Substitutions in a minibinder against a bacterial DUF4258 domain-containing protein

The target is a bacterial DUF4258 domain-containing protein: MSNAAKKLSKQVLRSSGRTAANNLAEQLFMKQVKSNPLSGAKHLKNIIMNDSRWLASKGWIKMEQTKILKNGSKVVIHFVYNTITRKTADFKFK

The starting design is a 65-residue minibinder: SFEEEKERLIREIEAAMSETSDPEAKAKYKEFIEYVRTEVDTRQELRDVASFFEDYRAALLAKNQ

The two are predicted to dock like this:
């Protein structure tokens, strides 16, 4: 496998989180997270930011919001946040 | 009151459910009702569910014209 193919494969794996909601709970939580991303969000400090779109050297950090439904199930959303520009991106279910 | 607002939305969804013979639509409407009853605690959450319901219903009606 060439170096270019390995890099592309690695980038695909890092970006492979699910973006489509499977049910209403996920639809609603994603809407809530996108409308207020930092409210109660956790900075995932042990994540290495090596996706070329979201480099730590450019201010990007990985964030997480979690909702625990009353039925006991859990919805986890990850996204990236830029501490310099205050932009958010790459919202995915985990 | 908030509980009255929840019950109004549930009645709207139940009316939409009675107007369709599509079993997939009926199942989706039941999902909306169950979520309102069990998971919705704030007016904002209630508004968000109402918005998703209205969008789904409009798409269903457009498909059936």
């Amino acid at each position: 496998m060439s170096n270019a193919a390995k890099k592309l494969s690695k980038q695909v794996l890092r970006s492979s989180g699910r973006t489509a909601a499977n049910n209403l709970a996920e639809q609603l939580f994603m809407k809530q997270v996108k409308s207020n991303p930092l409210s109660g969000a956790k900075h995932l400090k042990n994540i290495i930011m090596n996706d070329s779109r979201w480099l730590a050297s450019k201010g990007w950090i990985k964030m997480e919001q979690t909702k625990i439904l009353k039925n006991g199930s859990k919805v986890v959303i990850h996204f990236v946040y830029n501490t310099i520009t205050r932009k958010t991106a790459d919202f995915k279910f985990k | 009151s908030f509980e009255e607002e929840k019950e109004r939305l549930i009645r709207e969804i139940e009316a939409a459910m009675s107007e369709t013979s599509d079993p997939e639509a009926k199942a989706k409407y039941k999902e909306f009702i169950e979520y309102v009853r069990t998971e919705v605690d704030t007016r904002q959450e209630l508004r968000d569910v109402a918005s998703f319901f209205e969008d789904y219903r409009a798409a269903l009606l457009a498909k059936n014209q």

All structures and binding changes described here are computational predictions, not experimental observations.

Step 1. Should we expect Tyr35Arg, in the binder's second helix, to boost binding?

Result: No, expect a large decline. Binder Tyr35 rests against target Leu24, Ala25 and Leu28, and with arginine there the model finds no reliable placement for the binder. This nonpolar patch probably suits an aromatic ring much better than a flexible, charged side chain. The starting design stays.

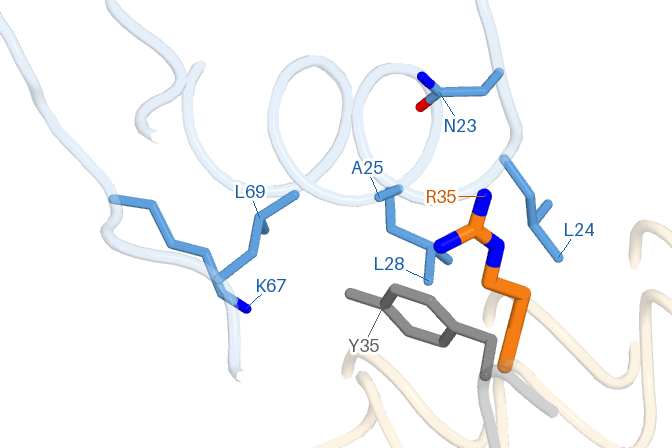
Tyr35Arg near target Leu24, Ala25 and Leu28, with the old side chain gray, the new one orange and target residues blue. Dashes in these pictures mark polar contacts in a single prediction; some don't hold up in repeat predictions, and the text doesn't count them.

Step 2. Is the Glu39Lys + Asp41His version a better binder than the starting design?

Result: No, it is predicted to be far poorer. Binder Glu39 lies against target Leu69 and Lys70 and hydrogen-bonds to the backbone of Lys70 and Asn71. Asp41, in a binder loop, forms a salt bridge with that lysine. The variant has no dependable pose, plausibly because it removes both acids and brings a positive charge toward target Lys70.

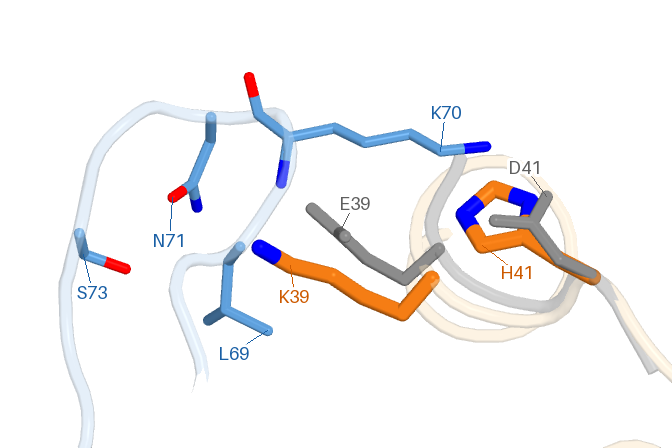
Glu39Lys + Asp41His laid onto the earlier design's pose, beside target Leu69, Lys70 and Asn71.

Step 3. What does Phe52Thr, in the binder's third helix, do to affinity?

Result: It raises predicted affinity greatly. The phenylalanine touches target Leu24, Gln27, Leu28 and Lys31, whereas threonine reaches only Gln27 and Leu28. Binder Asp48 also loses its packing and salt bridge with target Lys31. Lost contacts do not explain a gain, though the ring may be too bulky to sit comfortably against the target helix. This becomes the best design so far.

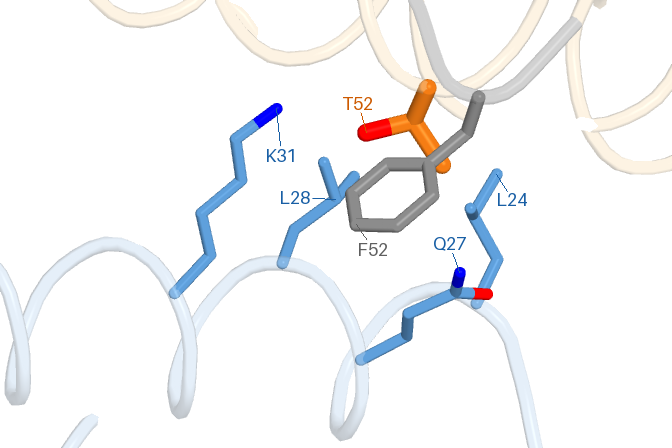
Phe52Thr with target Leu24, Gln27, Leu28 and Lys31.

Step 4. Does Thr52Val + Leu61Ile raise binding?

Result: It doesn't; predicted binding is about flat. Valine resembles threonine in shape and meets the same target residues, Gln27 and Leu28, while binder Asp48 regains contact with target Lys31. Binder position 61 has no lasting contact either way. This suggests that compactness matters more at position 52 than the hydroxyl does. Neither substitution is kept.

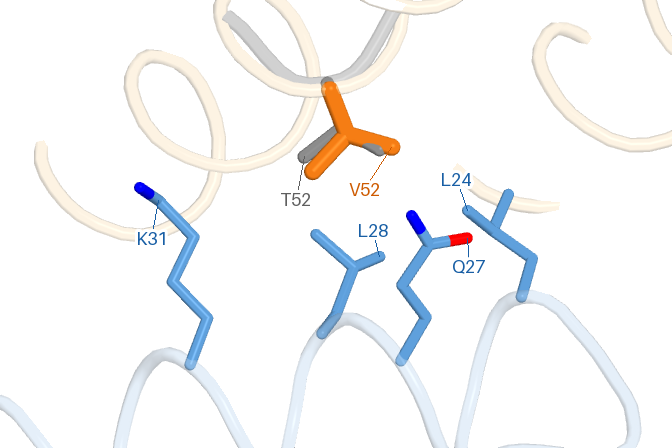
Thr52Val with target Leu24, Gln27, Leu28 and Lys31.

Step 5. Is Glu31Tyr + Tyr35Trp + Glu45Tyr likely to strengthen binding?

Result: No, a steep decline is expected. Binder position 31 gives up its hydrogen bond to the backbone of target Leu24, though the new ring touches Leu24 and Ala25. Binder Trp35 loses the tyrosine's contact with target Leu24 and its hydrogen bond to Lys67, lying instead against Ala25, Leu28, Lys67 and Leu69. Binder position 45 trades a salt bridge with target Lys67 for contact with Lys31 and Gln32 and a hydrogen bond to the Leu28 backbone.

The pose shifts and, despite new salt bridges elsewhere, binder Glu39 loses its hold on target Leu69 and Lys70. The larger rings may push the binder out of register, but none can be blamed individually.

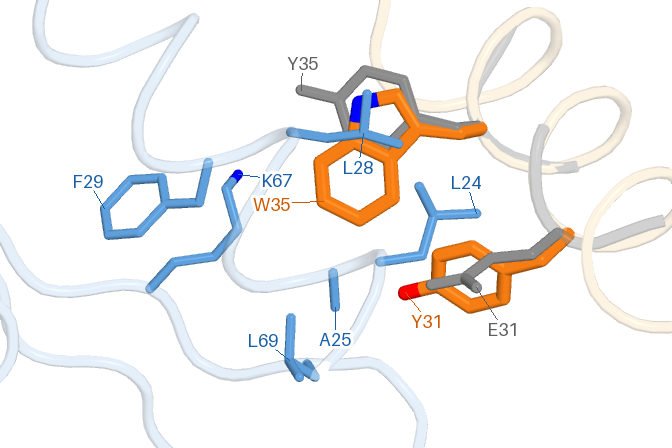
Tyr35Trp and Glu31Tyr near target Leu24, Ala25, Leu28 and Lys67, with the old binder laid onto the new pose.

Step 6. Does Glu7Gln + Thr52Phe make a better binder than the best design so far?

Result: No, it is modelled as a poorer one. Binder position 7 makes no stable target contact in either form. The restored Phe52 adds target Lys31 to the contacts with Gln27 and Leu28, and binder Asp48 recovers its salt bridge to that lysine. Together with step 3, this suggests that a small residue at 52 is worth more than those contacts. Thr52 stays.

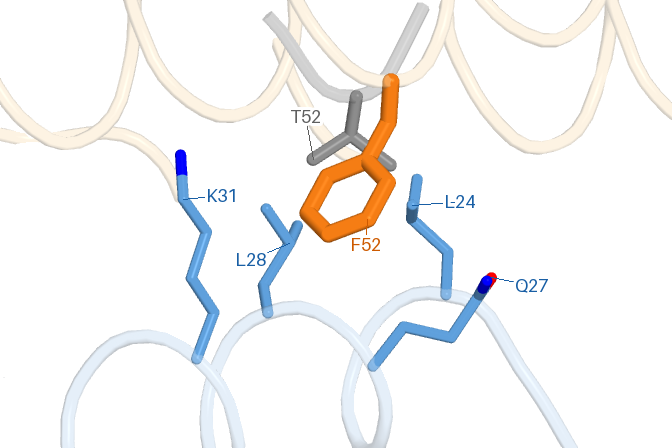
Thr52Phe with target Leu24, Gln27, Leu28 and Lys31.

Step 7. How does Lys28Gln, in the binder's second helix, affect affinity?

Result: It lowers computed affinity. Binder Lys28 only grazes target Leu24 and Gln27, and glutamine makes no lasting contact. The pose shifts too, but such faint contacts offer little explanation for the loss. The lysine is retained.

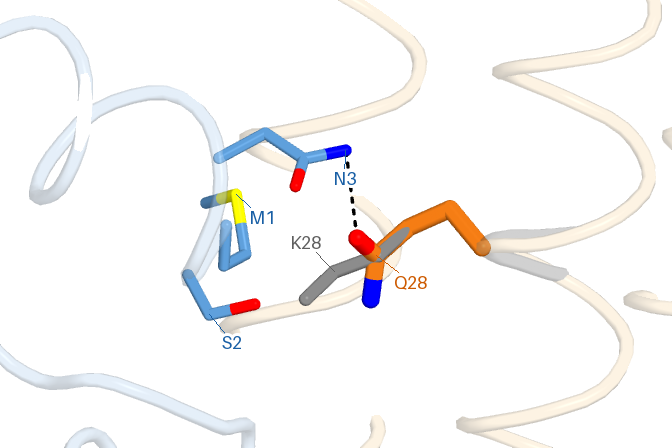
Lys28Gln with target Met1, Ser2 and Asn3, the old binder laid onto the new pose.

Step 8. Does Phe32Leu + Tyr35Glu + Val49Ala improve binding?

Result: It doesn't; predicted binding falls sharply. Beforehand, binder Phe32 covers target Leu24, binder Val49 meets target Leu28, and binder Tyr35 spans both leucines and Ala25 while hydrogen-bonding to target Lys67. Afterward, no convincing complex emerges. Shrinking two nonpolar side chains and placing a charge among them probably dismantles the hydrophobic center of the interface.

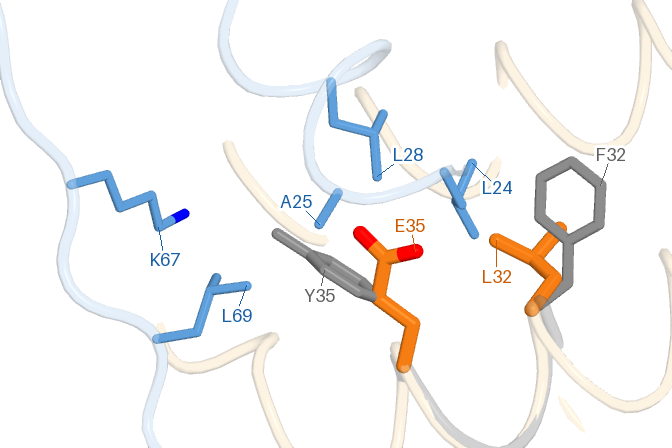
Tyr35Glu and Phe32Leu laid onto the earlier design's pose, near target Leu24, Ala25, Leu28 and Lys67.

Step 9. Should we expect a boost from Asp41Trp in the binder's loop?

Result: No, expect a decline. The salt bridge to target Lys70 disappears, and tryptophan finds no steady partner. Binder Thr38 now leans on that lysine, but binder Glu39 loses its hydrogen bond to the backbone of target Asn71. Complementary charge seems more useful here than a large nonpolar surface.

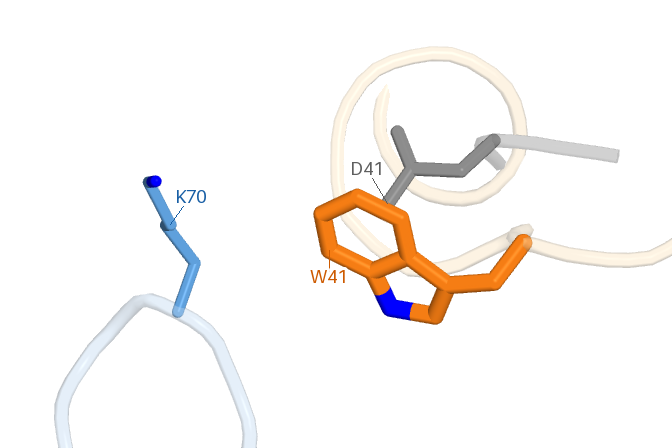
Asp41Trp with target Lys70.

Step 10. Is the Phe32Ile version a better binder than the best design so far?

Result: No, it is predicted to be much poorer. Isoleucine still touches target Leu24, as phenylalanine does, but binder Tyr35 loses its hydrogen bond to target Lys67. Being hydrophobic is apparently not enough. The flat ring may cover the leucine better or help position its neighbors, and isoleucine, branched close to the backbone, has a quite different shape.

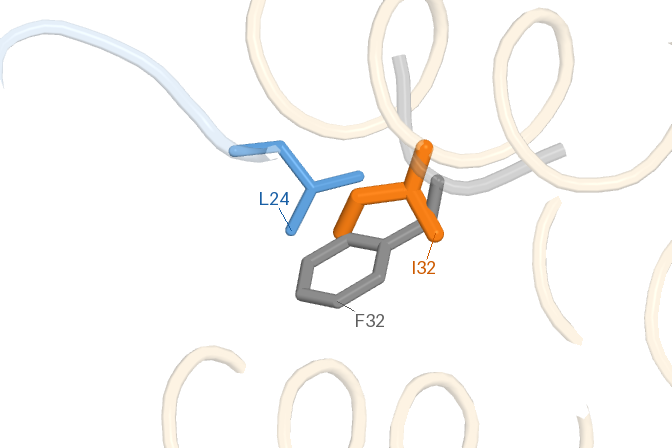
Phe32Ile with target Leu24.

Step 11. What happens to affinity with Glu31Ile + Glu39Asp?

Result: Predicted affinity drops a long way. Both binder glutamates hydrogen-bond to the target's backbone, Glu31 at Leu24 and Glu39 at Lys70 and Asn71, and without them the binder cannot be placed with confidence. An isoleucine side chain cannot form such bonds, and aspartate keeps the charge but may be too short to reach. Either substitution, or both, could be responsible.

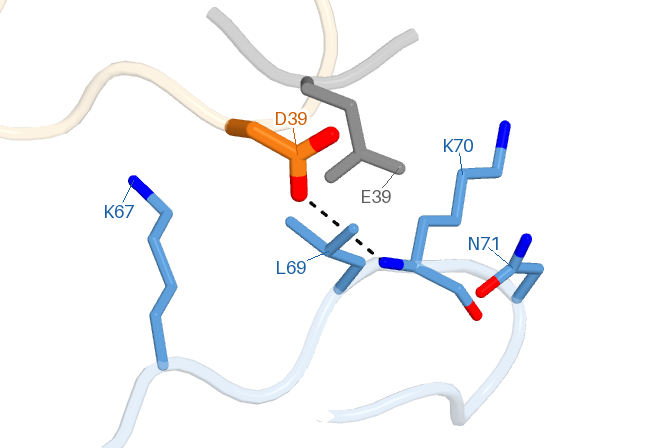
Glu39Asp with target Lys67, Leu69, Lys70 and Asn71.

Step 12. Does Glu39Leu + Asp41Thr + Asp48Glu raise binding?

Result: It doesn't; it lowers modelled binding severely. No trustworthy pose remains. Binder Asp48 only brushes target Leu28 and Lys31 beforehand, so the likelier cause is the removal of binder Glu39 and Asp41, which hold the target loop at Lys70 and Asn71. Step 2 points the same way.

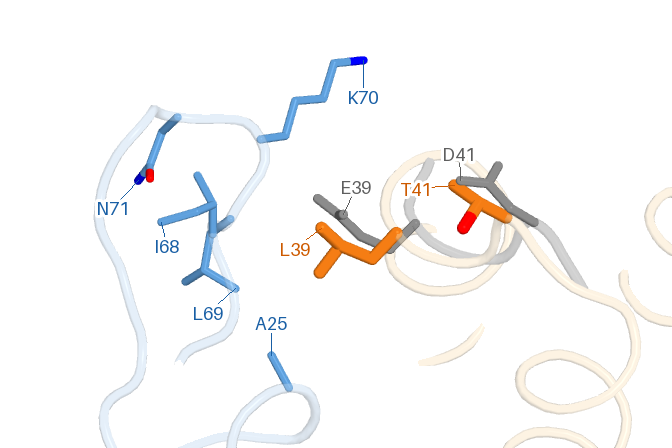
Glu39Leu and Asp41Thr near target Leu69, Lys70 and Asn71.

Step 13. Would you expect Thr38Val + Glu45Asp to boost binding?

Result: Yes, a boost is predicted. Binder position 38 makes only glancing contact with target Lys70 before and after. At binder position 45, the shorter acid exchanges a salt bridge with target Lys67 for a hydrogen bond to Gln32. Exposed salt bridges often contribute little, so the exchange may be cheap, but the contacts do not show which substitution brings the gain. Both are carried forward.

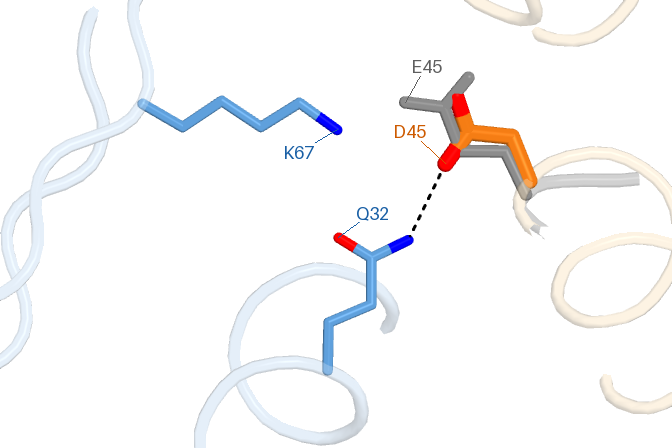
Glu45Asp with target Gln32 and Lys67.

Step 14. Is Glu19Arg + Arg47Lys + Asp48Leu an improvement on the best design so far?

Result: Yes, it is predicted to be the better binder. Binder Asp48, which by now hydrogen-bonds to target Gln32, gives way to a leucine nestled against target Leu28 and Lys31. Binder Thr52 gains a hydrogen bond to that lysine, while binder Val49 loses contact with target Leu28.

Leucine plausibly suits both the target leucine and the nonpolar stem of the lysine. Binder positions 19 and 47 have no steady target contacts, although they could contribute indirectly. All three substitutions are kept.

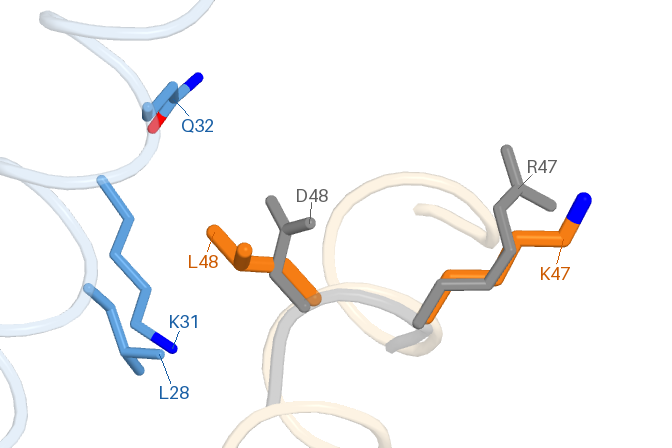
Asp48Leu and Arg47Lys with target Leu28, Lys31 and Gln32.

Step 15. What does Lys28Arg + Asp45His + Leu48Ile do to affinity?

Result: It lowers predicted affinity. Binder Arg28 just skims target Leu24, binder His45 touches target Leu28 and hydrogen-bonds to Gln32, and binder Ile48 meets target Lys31 and Gln32 but leaves Leu28. Binder Val38, Val49 and Thr52 gain packing, yet binder Glu31 and Tyr35 both let go of target Leu24. That loss may outweigh the additions, and the variant is set aside.

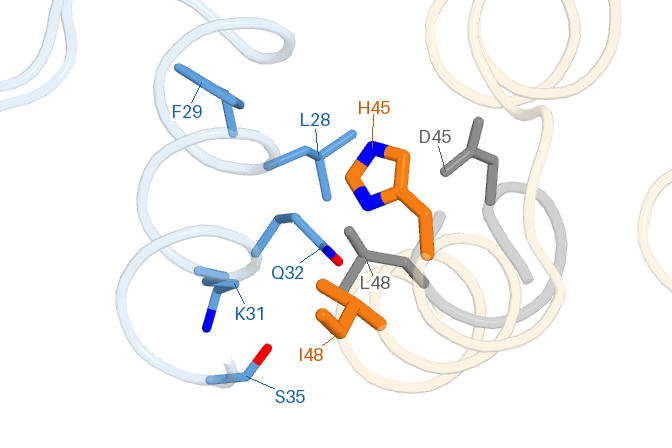
Leu48Ile and Asp45His near target Leu28, Lys31 and Gln32.

Step 16. Does Lys28Arg + Glu31Met + Glu39Tyr strengthen binding?

Result: It doesn't; computed binding is far weaker. The model cannot settle on a reliable complex. Binder Lys28 has only marginal contacts to lose, but, as in step 11, both glutamates that bond to the target's backbone are gone. Methionine and tyrosine probably cannot stand in for their carboxylates.

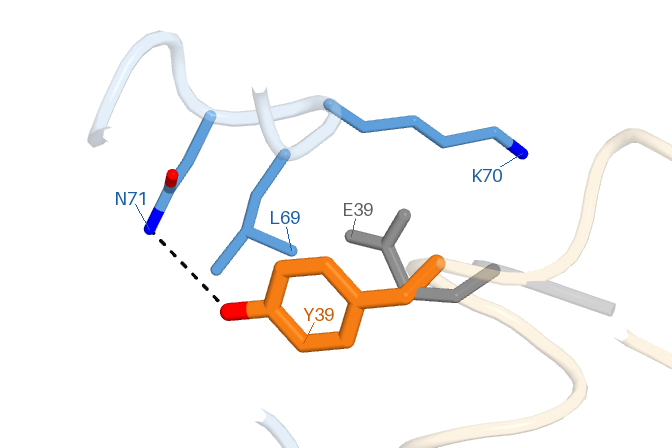
Glu39Tyr with target Leu69, Lys70 and Asn71.

Step 17. Should we expect Asp41Leu + Leu48Tyr + Asp55Asn to boost binding?

Result: No, expect a large decline. Binder Leu41 touches target Lys70 but cannot form a salt bridge, and binder Asn55 loses the one Asp55 makes with target Lys31. Binder Tyr48 leaves target Leu28 to lie along Lys31, Gln32 and Ser35, hydrogen-bonding to the serine, while binder Val49 returns to target Leu28. The new packing probably fails to repay the lost charge pairs, though the effects cannot be separated.

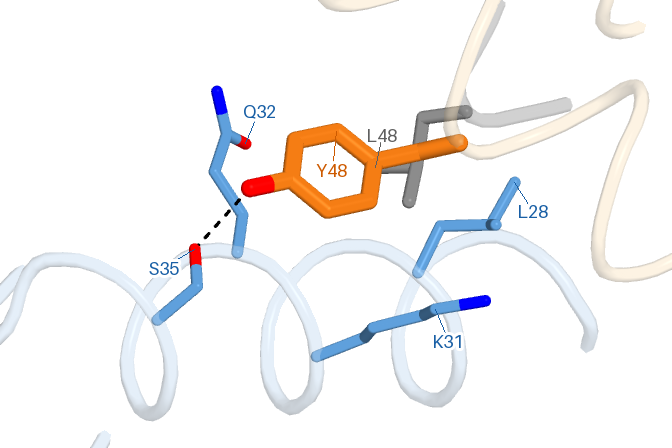
Leu48Tyr with target Leu28, Lys31, Gln32 and Ser35.

The best design overall comes from step 14 and is predicted to bind far better than the start, with a confidently modelled interface. It carries Glu19Arg + Thr38Val + Glu45Asp + Arg47Lys + Asp48Leu + Phe52Thr.

Its sequence is: SFEEEKERLIREIEAAMSRTSDPEAKAKYKEFIEYVRVEVDTRQDLKLVASTFEDYRAALLAKNQ

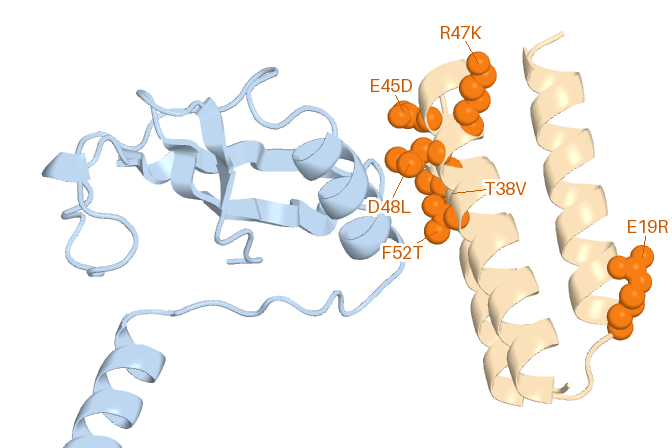
The whole final complex, with the target pale blue, the binder pale orange and side chains that differ from the start as orange spheres.

The predictions favor a binder that covers the nonpolar patch of target Leu24, Ala25 and Leu28. That means aromatic Phe32 and Tyr35 on the binder's second helix and, on its third, a compact threonine or valine at 52, probably helped by leucine at 48. Around this patch they favor acids: binder Glu31 and Glu39 for hydrogen bonds to the target's backbone, and binder Asp41 and Asp55 for salt bridges with target Lys70 and Lys31, respectively. Support for binder positions 31, 39, 48 and 55 comes from combined substitutions and is less certain.

The predictions disfavor a charge at binder position 35, isoleucine at 32, phenylalanine at 52, glutamine in place of Lys28, and removal of the acids facing the target's Lys70 loop. They also give no reason to add bulk merely to gain contacts, especially when it loosens the hold on target Leu24 or on that loop.